Side-chain replacements in a minibinder against a LysR family transcriptional regulator

The binder covers a largely helical surface of a LysR family transcriptional regulator from Gammaproteobacteria, where nonpolar side chains lie among charged ones. The target sequence may represent a single domain. The binder has 69 residues in three helices, the second of which supplies most of the starting interface. All structures and effects on binding are computed estimates that have not been tested by experiment.

Target sequence: MRDDLNAIPVFVTVVESGNFASAAAILHVTRSAVGKTIARLEARLGVALFQRTTRRQLLTEEGEQFYLQCREALERIREAEETLPARQR

Starting binder sequence: MFKEIYESFLKLLSKADKKAAKFVVEAYGSVFDIFFNFVSKKGSKESKKEFEKYLNLFEKEAEKVKKSS

Structure prediction before any mutation:
Amino acid sequence: MRDDLNAIPVFVTVVESGNFASAAAILHVTRSAVGKTIARLEARLGVALFQRTTRRQLLTEEGEQFYLQCREALERIREAEETLPARQR
Amino acid sequence: MFKEIYESFLKLLSKADKKAAKFVVEAYGSVFDIFFNFVSKKGSKESKKEFEKYLNLFEKEAEKVKKSS
Repeated sequence: MRDDLNAIPVFVTVVESGNFASAAAILHVTRSAVGKTIARLEARLGVALFQRTTRRQLLTEEGEQFYLQCREALERIREAEETLPARQR
Repeated sequence: MFKEIYESFLKLLSKADKKAAKFVVEAYGSVFDIFFNFVSKKGSKESKKEFEKYLNLFEKEAEKVKKSS
């Protein structure tokens, strides 16, 4: 499997694990790599997903919306993977 | 980001039989629809251009699957 970081799984993992360090451990990458991936995602989208004014890693309103969309998207992909004949039969 | 989604789509599609291919197309169609809503409202110009590129590529492949069924 490729080791490239897809920003969507990284973002979802940060939200669900509660912080960048926990996500980095889960993904087997550094905290710096997680931070760079999130910053790049925010820059590409043109929106801030996490609040900058707090010490906690709290989602913005846009971050909450994107998280729900990312979670749904990943679930749809996971369901598609489960239909593959070589792995399921 | 959208390049990687499209590449993931092609990978799964290459492994699918005819029944699974229809489901893969349906699933990834939903993924693009989900992100279209966000990108159209919130996305940068660069994000919108990348999205449109890969959405068009996805639609071409999806049509091939639909015609083969």

Every replacement is in the binder. Each variant is built on and compared with the incumbent, the highest-ranked design up to that point.

Variant 1. Alanine 20 to serine, phenylalanine 38 to tryptophan and lysine 42 to tyrosine together rank higher than the starting design, giving a new incumbent. In the second helix, Trp38 keeps the phenylalanine's contacts with target Leu45, Val47, Phe66 and Gln69, reaches Gln65, and hydrogen-bonds to the Glu62 backbone. Tyr42 trades a salt bridge with target Glu62 for packing and a hydrogen bond to Glu61. Ser20, like the alanine, rests on target Thr83. The larger aromatic surface may help, but no replacement can be credited alone.

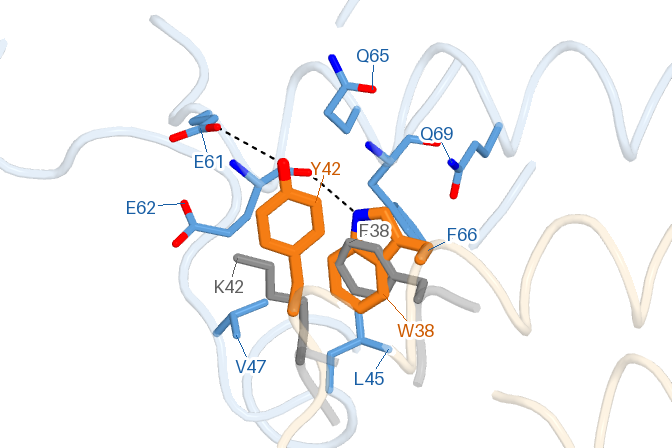
Phenylalanine 38 to tryptophan and lysine 42 to tyrosine near target Val47, Glu61, Glu62 and Phe66, with old side chains gray, new ones orange and target residues blue. Throughout, dashed lines are the polar contacts of just the one model drawn; the text counts only contacts that most of the models share.

Variant 2. Alanine 16 to tryptophan, alanine 27 to glutamate and serine 44 to asparagine are predicted to be very damaging in combination. Trp16, in the first loop, gains packing on target Leu84. Glu27 forms a salt bridge with target Arg76 but approaches the like charge of Glu79, and Asn44 loses the serine's hydrogen bond to the target's Leu45 backbone. Binder Lys15 and Ser20 also lose contacts, so the costs may be spread over several sites.

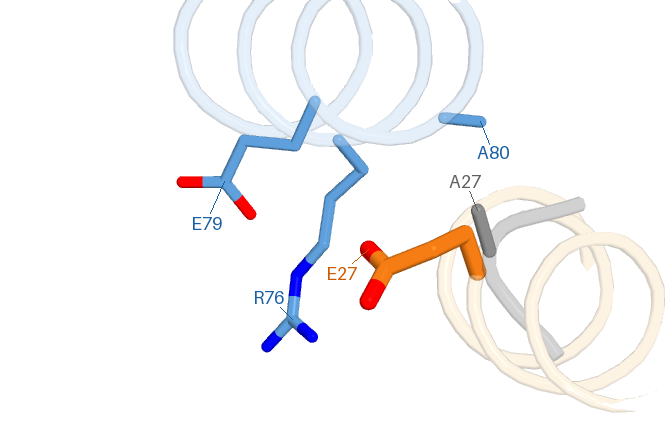
Alanine 27 to glutamate, with target Arg76, Glu79 and Ala80.

Variant 3. Tryptophan 38 to tyrosine with tyrosine 42 to phenylalanine is predicted to be tolerated, ranking about level with the incumbent, which stays. Tyr38 gives up target Leu45 and Val47 but keeps Gln65, Phe66, Gln69 and the hydrogen bond to the Glu62 backbone. Phe42 packs as the tyrosine does, without the bond to target Glu61, which therefore appears dispensable.

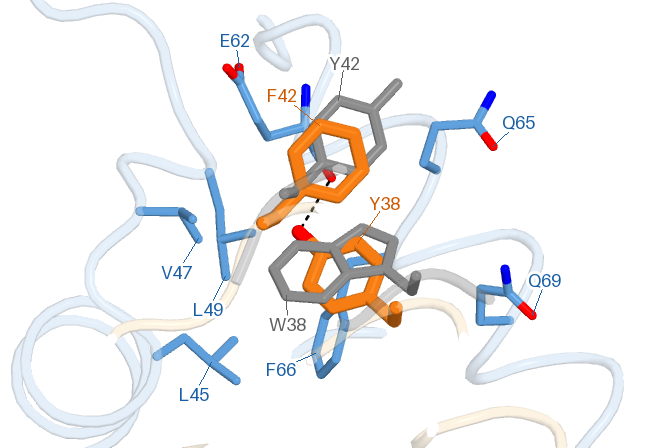
Tryptophan 38 to tyrosine and tyrosine 42 to phenylalanine, with target Val47, Glu62, Gln65 and Phe66.

Variant 4. Phenylalanine 35 to leucine outperforms the incumbent in silico by a large margin and is carried forward. Midway along the second helix, the phenylalanine touches target Ile8, Phe66, Cys70 and Ala73, whereas leucine touches only Phe66. Binder Met1 moves from target Ile8 and Phe66 to Ala7 and Arg44, and binder Phe2 also settles on Arg44. The smaller, still hydrophobic side chain may let the whole binder seat more favorably.

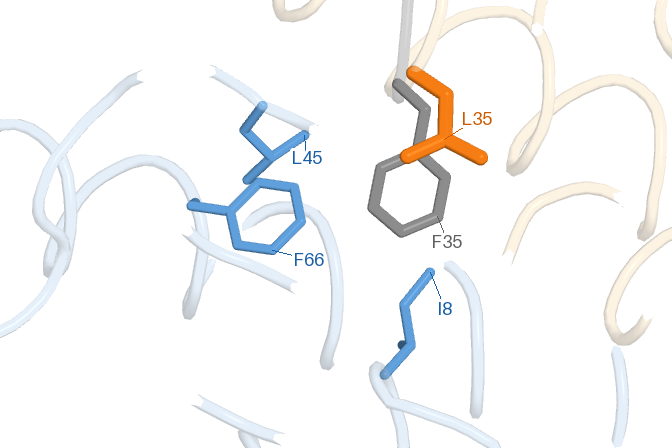
Phenylalanine 35 to leucine near target Ile8, Leu45 and Phe66, with the old binder laid onto the new pose.

Variant 5. Leucine 12 to lysine, isoleucine 34 to valine and tryptophan 38 to phenylalanine rank far lower as a set. In the first helix, Lys12 gains a salt bridge with target Glu81 but loses the leucine's contact with Leu84. Val34 retains target Phe66 and Gln69, while Phe38 loses Val47, Glu62 and a hydrogen bond to Gln69. The new ion pair plausibly fails to repay the lost packing.

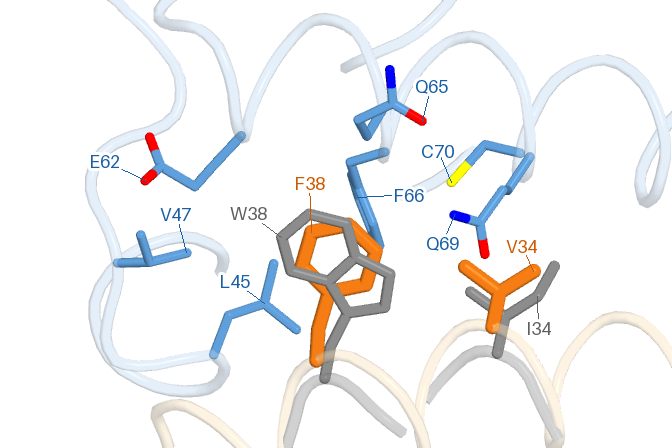
Tryptophan 38 to phenylalanine and isoleucine 34 to valine, with target Val47, Glu62, Phe66 and Gln69.

Variant 6. Leucine 12 to histidine, lysine 15 to methionine and phenylalanine 23 to tyrosine are jointly expected to hurt. His12 hydrogen-bonds to target Glu81 but no longer reaches Leu84. Met15 and Tyr23 keep their predecessors' partners, target Leu84 for the former and Ala80 and Thr83 for the latter. Binder Ser20 loses a hydrogen bond to the target's Thr83 backbone, which may contribute to the decline.

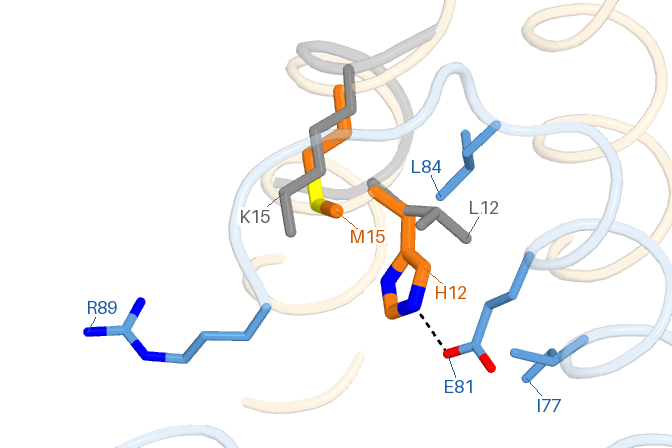
Leucine 12 to histidine and lysine 15 to methionine, with target Ile77, Glu81 and Leu84.

Variant 7. With glutamate 7 to aspartate, alanine 27 to isoleucine and leucine 35 to alanine, the design is predicted to bind much more weakly. The binder adopts a different pose, in which Ile27 meets target Phe66, Gln69 and Cys70 instead of Arg76 and Ile77. Ala35 has no stable partner, nor does binder position 7 before or after. Added bulk at 27, lost bulk at 35, or both may upset the fit of the second helix.

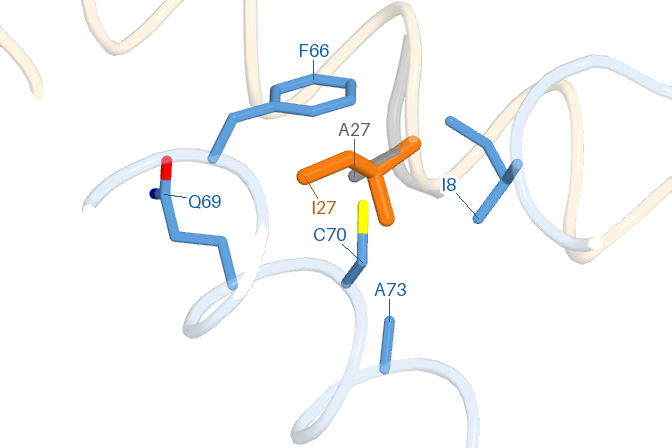
Alanine 27 to isoleucine near target Phe66, Gln69 and Cys70, with the old binder laid onto the new pose.

Variant 8. Isoleucine 5 to valine with lysine 66 to arginine is predicted to be advantageous, and both pass into the new incumbent. Either side chain at binder position 5 only grazes target Asn6 and Ile8, and position 66, in the third helix, makes no lasting contact. Binder Glu4 gains target Leu5 while binder Leu12 loses Leu84. These small shifts do not explain the gain.

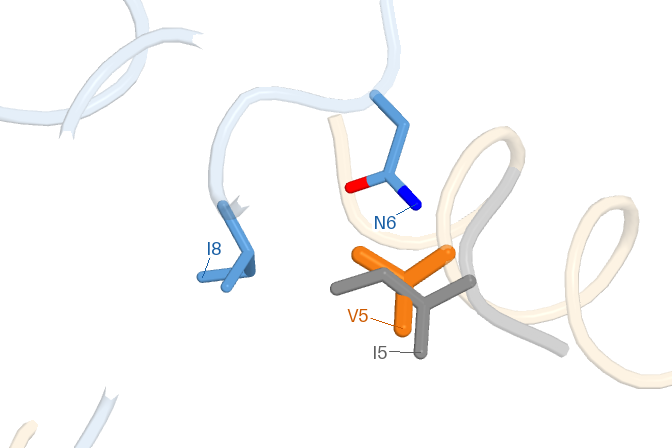
Isoleucine 5 to valine, with target Asn6 and Ile8.

Variant 9. Serine 30 to glutamate underperforms severely in silico. The serine, in the second helix, scarcely reaches target Arg76, whereas glutamate packs against it and forms a salt bridge. However, binder Met1 and Phe2 leave target Arg44, and Met1 returns to Ile8 and Phe66, as before variant 4. The ion pair may draw the binder back into the less favorable seating.

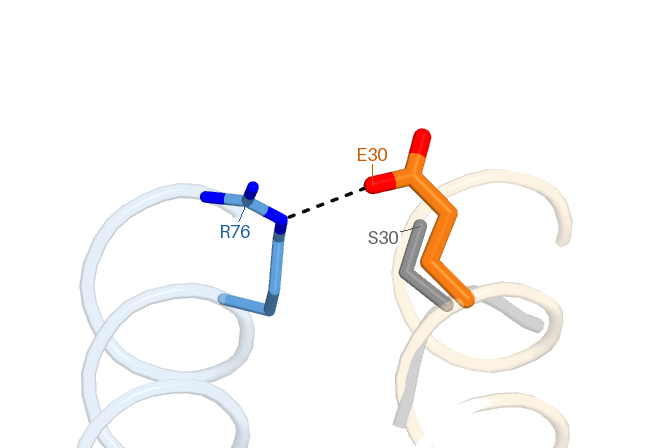
Serine 30 to glutamate beside target Arg76, with the old binder laid onto the new pose.

Variant 10. Serine 47 to arginine ranks far lower. In the binder's third helix, the serine lies against target Arg44 and hydrogen-bonds to its backbone. With arginine, the binder cannot be placed reliably. A long cation probably suits neither the close approach nor the neighboring positive charge.

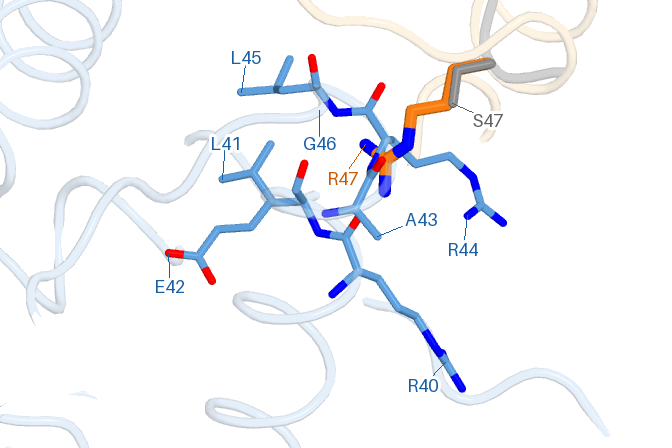
Serine 47 to arginine near target Arg40, Arg44 and Leu45, with the variant laid onto the earlier design's pose.

Variant 11. Alanine 16 to tyrosine with phenylalanine 23 to asparagine is expected to hurt greatly. The alanine only brushes target Leu84, while Tyr16 packs on Glu81 and hydrogen-bonds to its backbone. Asn23 keeps target Ala80 but loses Thr83, and binder Lys15 and Asp17 part from target Leu84 and Pro85. Crowding at the loop and loss of the nonpolar ring are both possible causes.

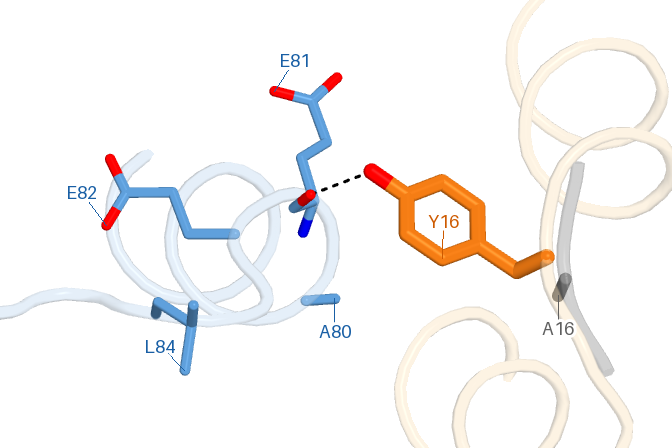
Alanine 16 to tyrosine, with target Ala80, Glu81 and Leu84.

Variant 12. Much weaker binding is predicted for phenylalanine 2 to tryptophan with serine 20 to aspartate. The pose shifts, and Trp2 rests on target Leu45 rather than Arg44. Asp20 keeps target Leu84 but loses both the packing and the backbone hydrogen bond at Thr83. Unlike a hydroxyl, a carboxylate cannot donate to a backbone carbonyl, which may account for part of the loss.

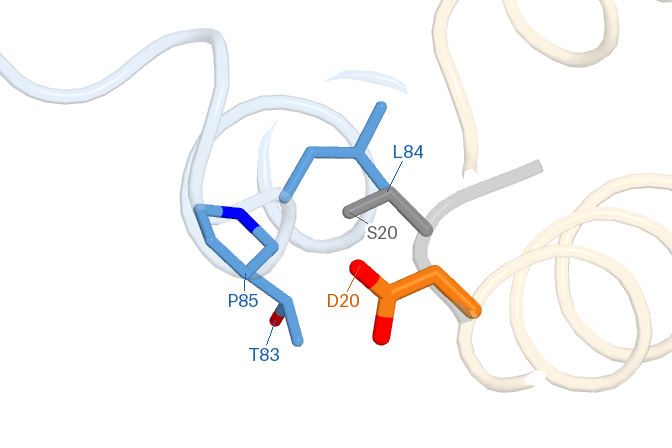
Serine 20 to aspartate, with target Thr83, Leu84 and Pro85.

Variant 13. Lysine 3 to tryptophan leaves the ranking essentially unchanged and is not retained. Neither side chain at this first-helix position touches the target consistently, so the large ring seems to have nothing to pack against.

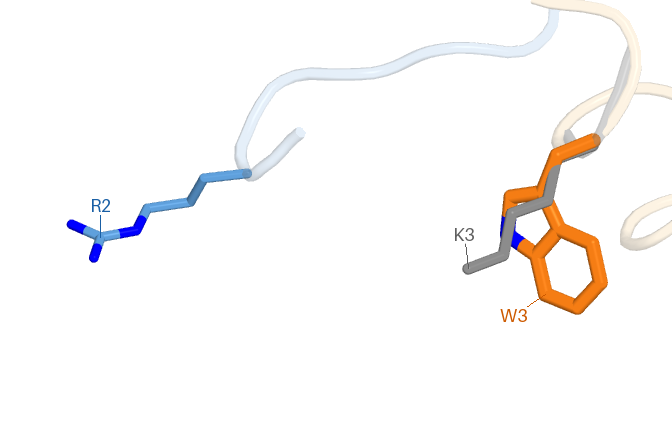
Lysine 3 to tryptophan, with target Arg2.

Variant 14. Lysine 15 to leucine with serine 30 to glutamate is predicted to be highly damaging. Leu15 preserves the lysine's contacts with target Leu84 and Gln88. Glu30 again pairs with target Arg76, and binder Met1 and Phe2 again leave Arg44. Given variant 9, the glutamate is probably sufficient to explain the result.

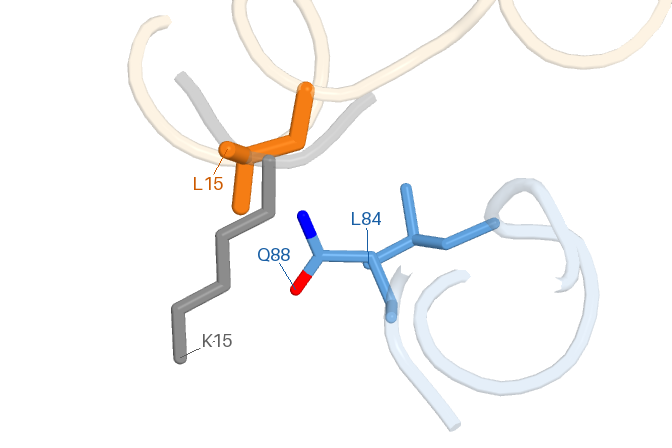
Lysine 15 to leucine, with target Leu84 and Gln88.

Variant 15. Lysine 15 to leucine, phenylalanine 23 to asparagine and serine 30 to glutamate together rank far below the incumbent. Leu15 holds target Leu84 but loses Gln88, Asn23 holds Thr83 but loses Ala80, and Glu30 forms its salt bridge with Arg76. Because the glutamate is so unfavorable alone, little can be inferred about the other two replacements.

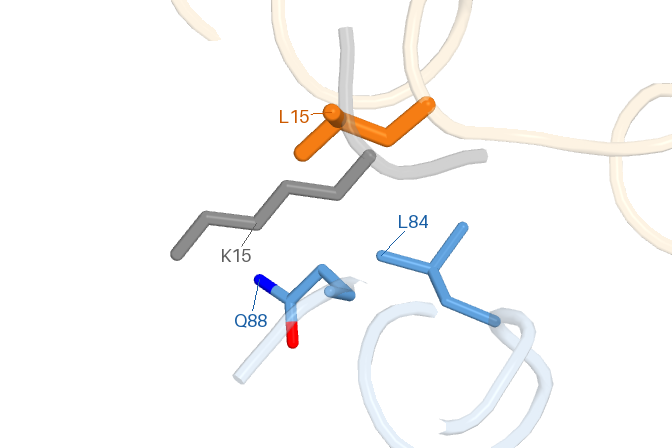
Lysine 15 to leucine, shown beside target Leu84 and Gln88.

Variant 16. Glutamate 4 to lysine with leucine 35 to phenylalanine underperforms heavily in silico. Lys4 removes a like-charge approach to target Asp4 but also loses the packing on Asp4 and Leu5. Phe35 regains target Ile8, Cys70 and Ala73, while binder Met1 and Phe2 detach from Arg44. This mirrors variant 4 and points to the phenylalanine, although the lysine may contribute.

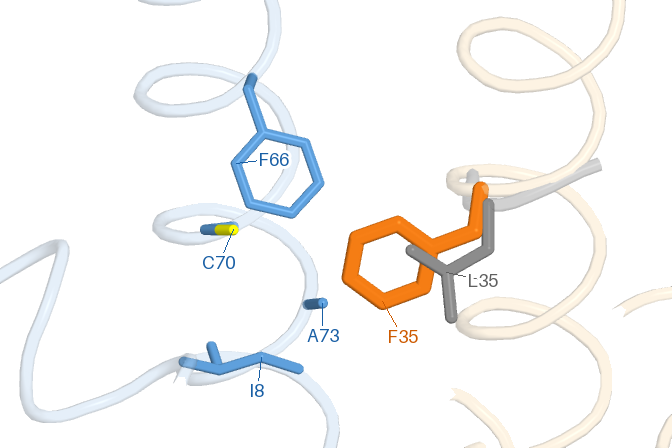
Leucine 35 to phenylalanine near target Ile8, Phe66, Cys70 and Ala73, with the old binder laid onto the new pose.

Variant 17. Leucine 35 to isoleucine, tryptophan 38 to tyrosine and tyrosine 42 to proline are expected to hurt severely. In the incumbent, these residues cover target Phe66 and the region around Gly46 and Val47, but the variant yields no trustworthy pose. Tyr38 is tolerated in variant 3, so the likelier causes are proline, which disrupts helices, and isoleucine, which branches close to the backbone.

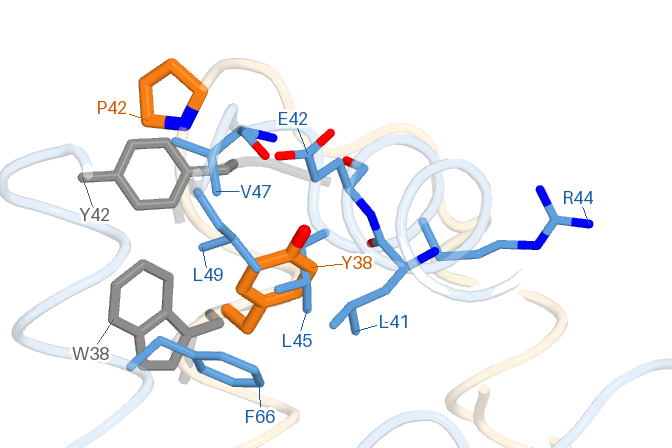
Tryptophan 38 to tyrosine and tyrosine 42 to proline near target Leu45, Val47 and Phe66, with the variant laid onto the earlier design's pose.

Variant 18. Alanine 16 to methionine with glutamate 50 to methionine is predicted to bind far more weakly. Met16 improves on the alanine's slight contact with target Leu84, although binder Ser20 loses that partner. In the third helix, Met50 abolishes the salt bridge with target Arg44 and finds no other contact. Either the missing charge or the bulkier loop could be responsible.

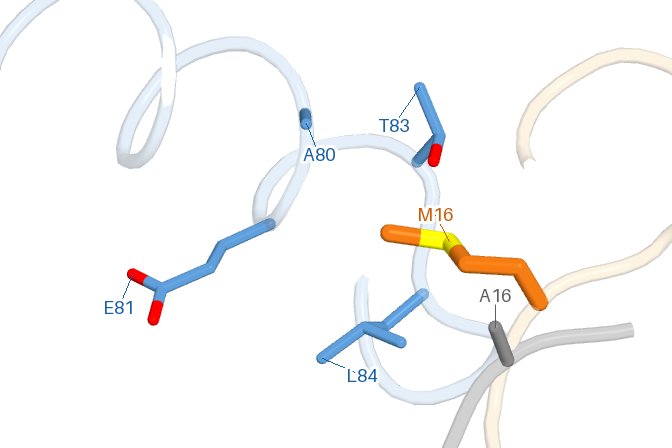
Alanine 16 to methionine, with target Glu81, Thr83 and Leu84.

Variant 19. Leucine 35 to glutamine, tyrosine 42 to phenylalanine and glutamate 50 to proline rank much lower. The binder's position becomes too uncertain to assign contacts. Glutamine puts a polar amide where leucine meets target Phe66, and proline removes the charge that pairs with Arg44 and may distort the third helix. Phe42, tolerated in variant 3, is the least likely cause.

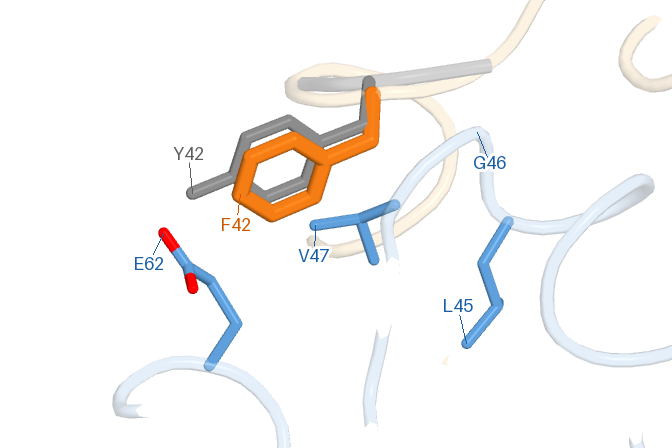
Tyrosine 42 to phenylalanine near target Gly46, Val47 and Glu62, with the variant laid onto the earlier design's pose.

The best design overall is variant 8, which ranks far above the start and has a confidently predicted interface. It carries Val5, Ser20, Leu35, Trp38, Tyr42 and Arg66.

Final binder sequence: MFKEVYESFLKLLSKADKKSAKFVVEAYGSVFDILFNWVSKYGSKESKKEFEKYLNLFEKEAEKVRKSS

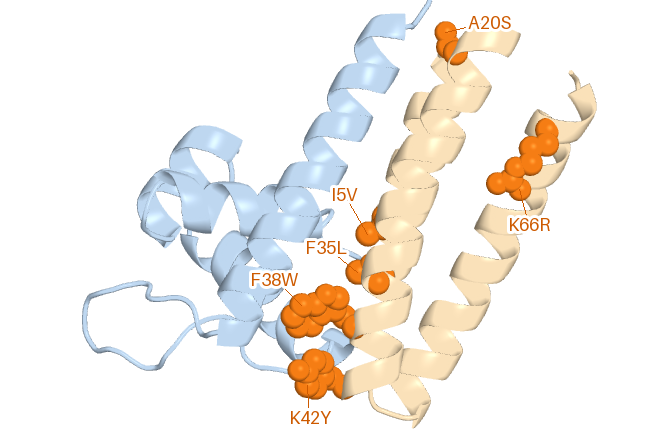
The whole final complex, with the target pale blue, the binder pale orange and side chains that differ from the start as orange spheres.

The predictions favor a hydrophobic center against target Phe66, formed by binder Ile34, Leu35 and an aromatic residue at 38. Leucine rather than phenylalanine at 35 is the clearest single gain. Tryptophan and tyrosine at 38 and 42 can give way together to tyrosine and phenylalanine. At one end, the favored design surrounds target Arg44 with binder Met1, Phe2, a small Ser47 and an acidic Glu50. At the other, binder Leu12, Lys15, Ser20 and Phe23 cover the target from Ala80 to Gln88, with Ser20 supplying a hydrogen bond, although none of these four is tested alone.

The predictions most directly disfavor glutamate at binder position 30 and arginine at 47. On the weaker evidence of combined replacements, they also disfavor larger residues in place of Ala16 and Ala27, polar residues at 12, asparagine at 23, aspartate at 20, and proline in the helices. Every variant that adds a salt bridge to target Arg76 or Glu81 ranks far lower, so this surface appears to favor a well-seated binder over one with additional ion pairs.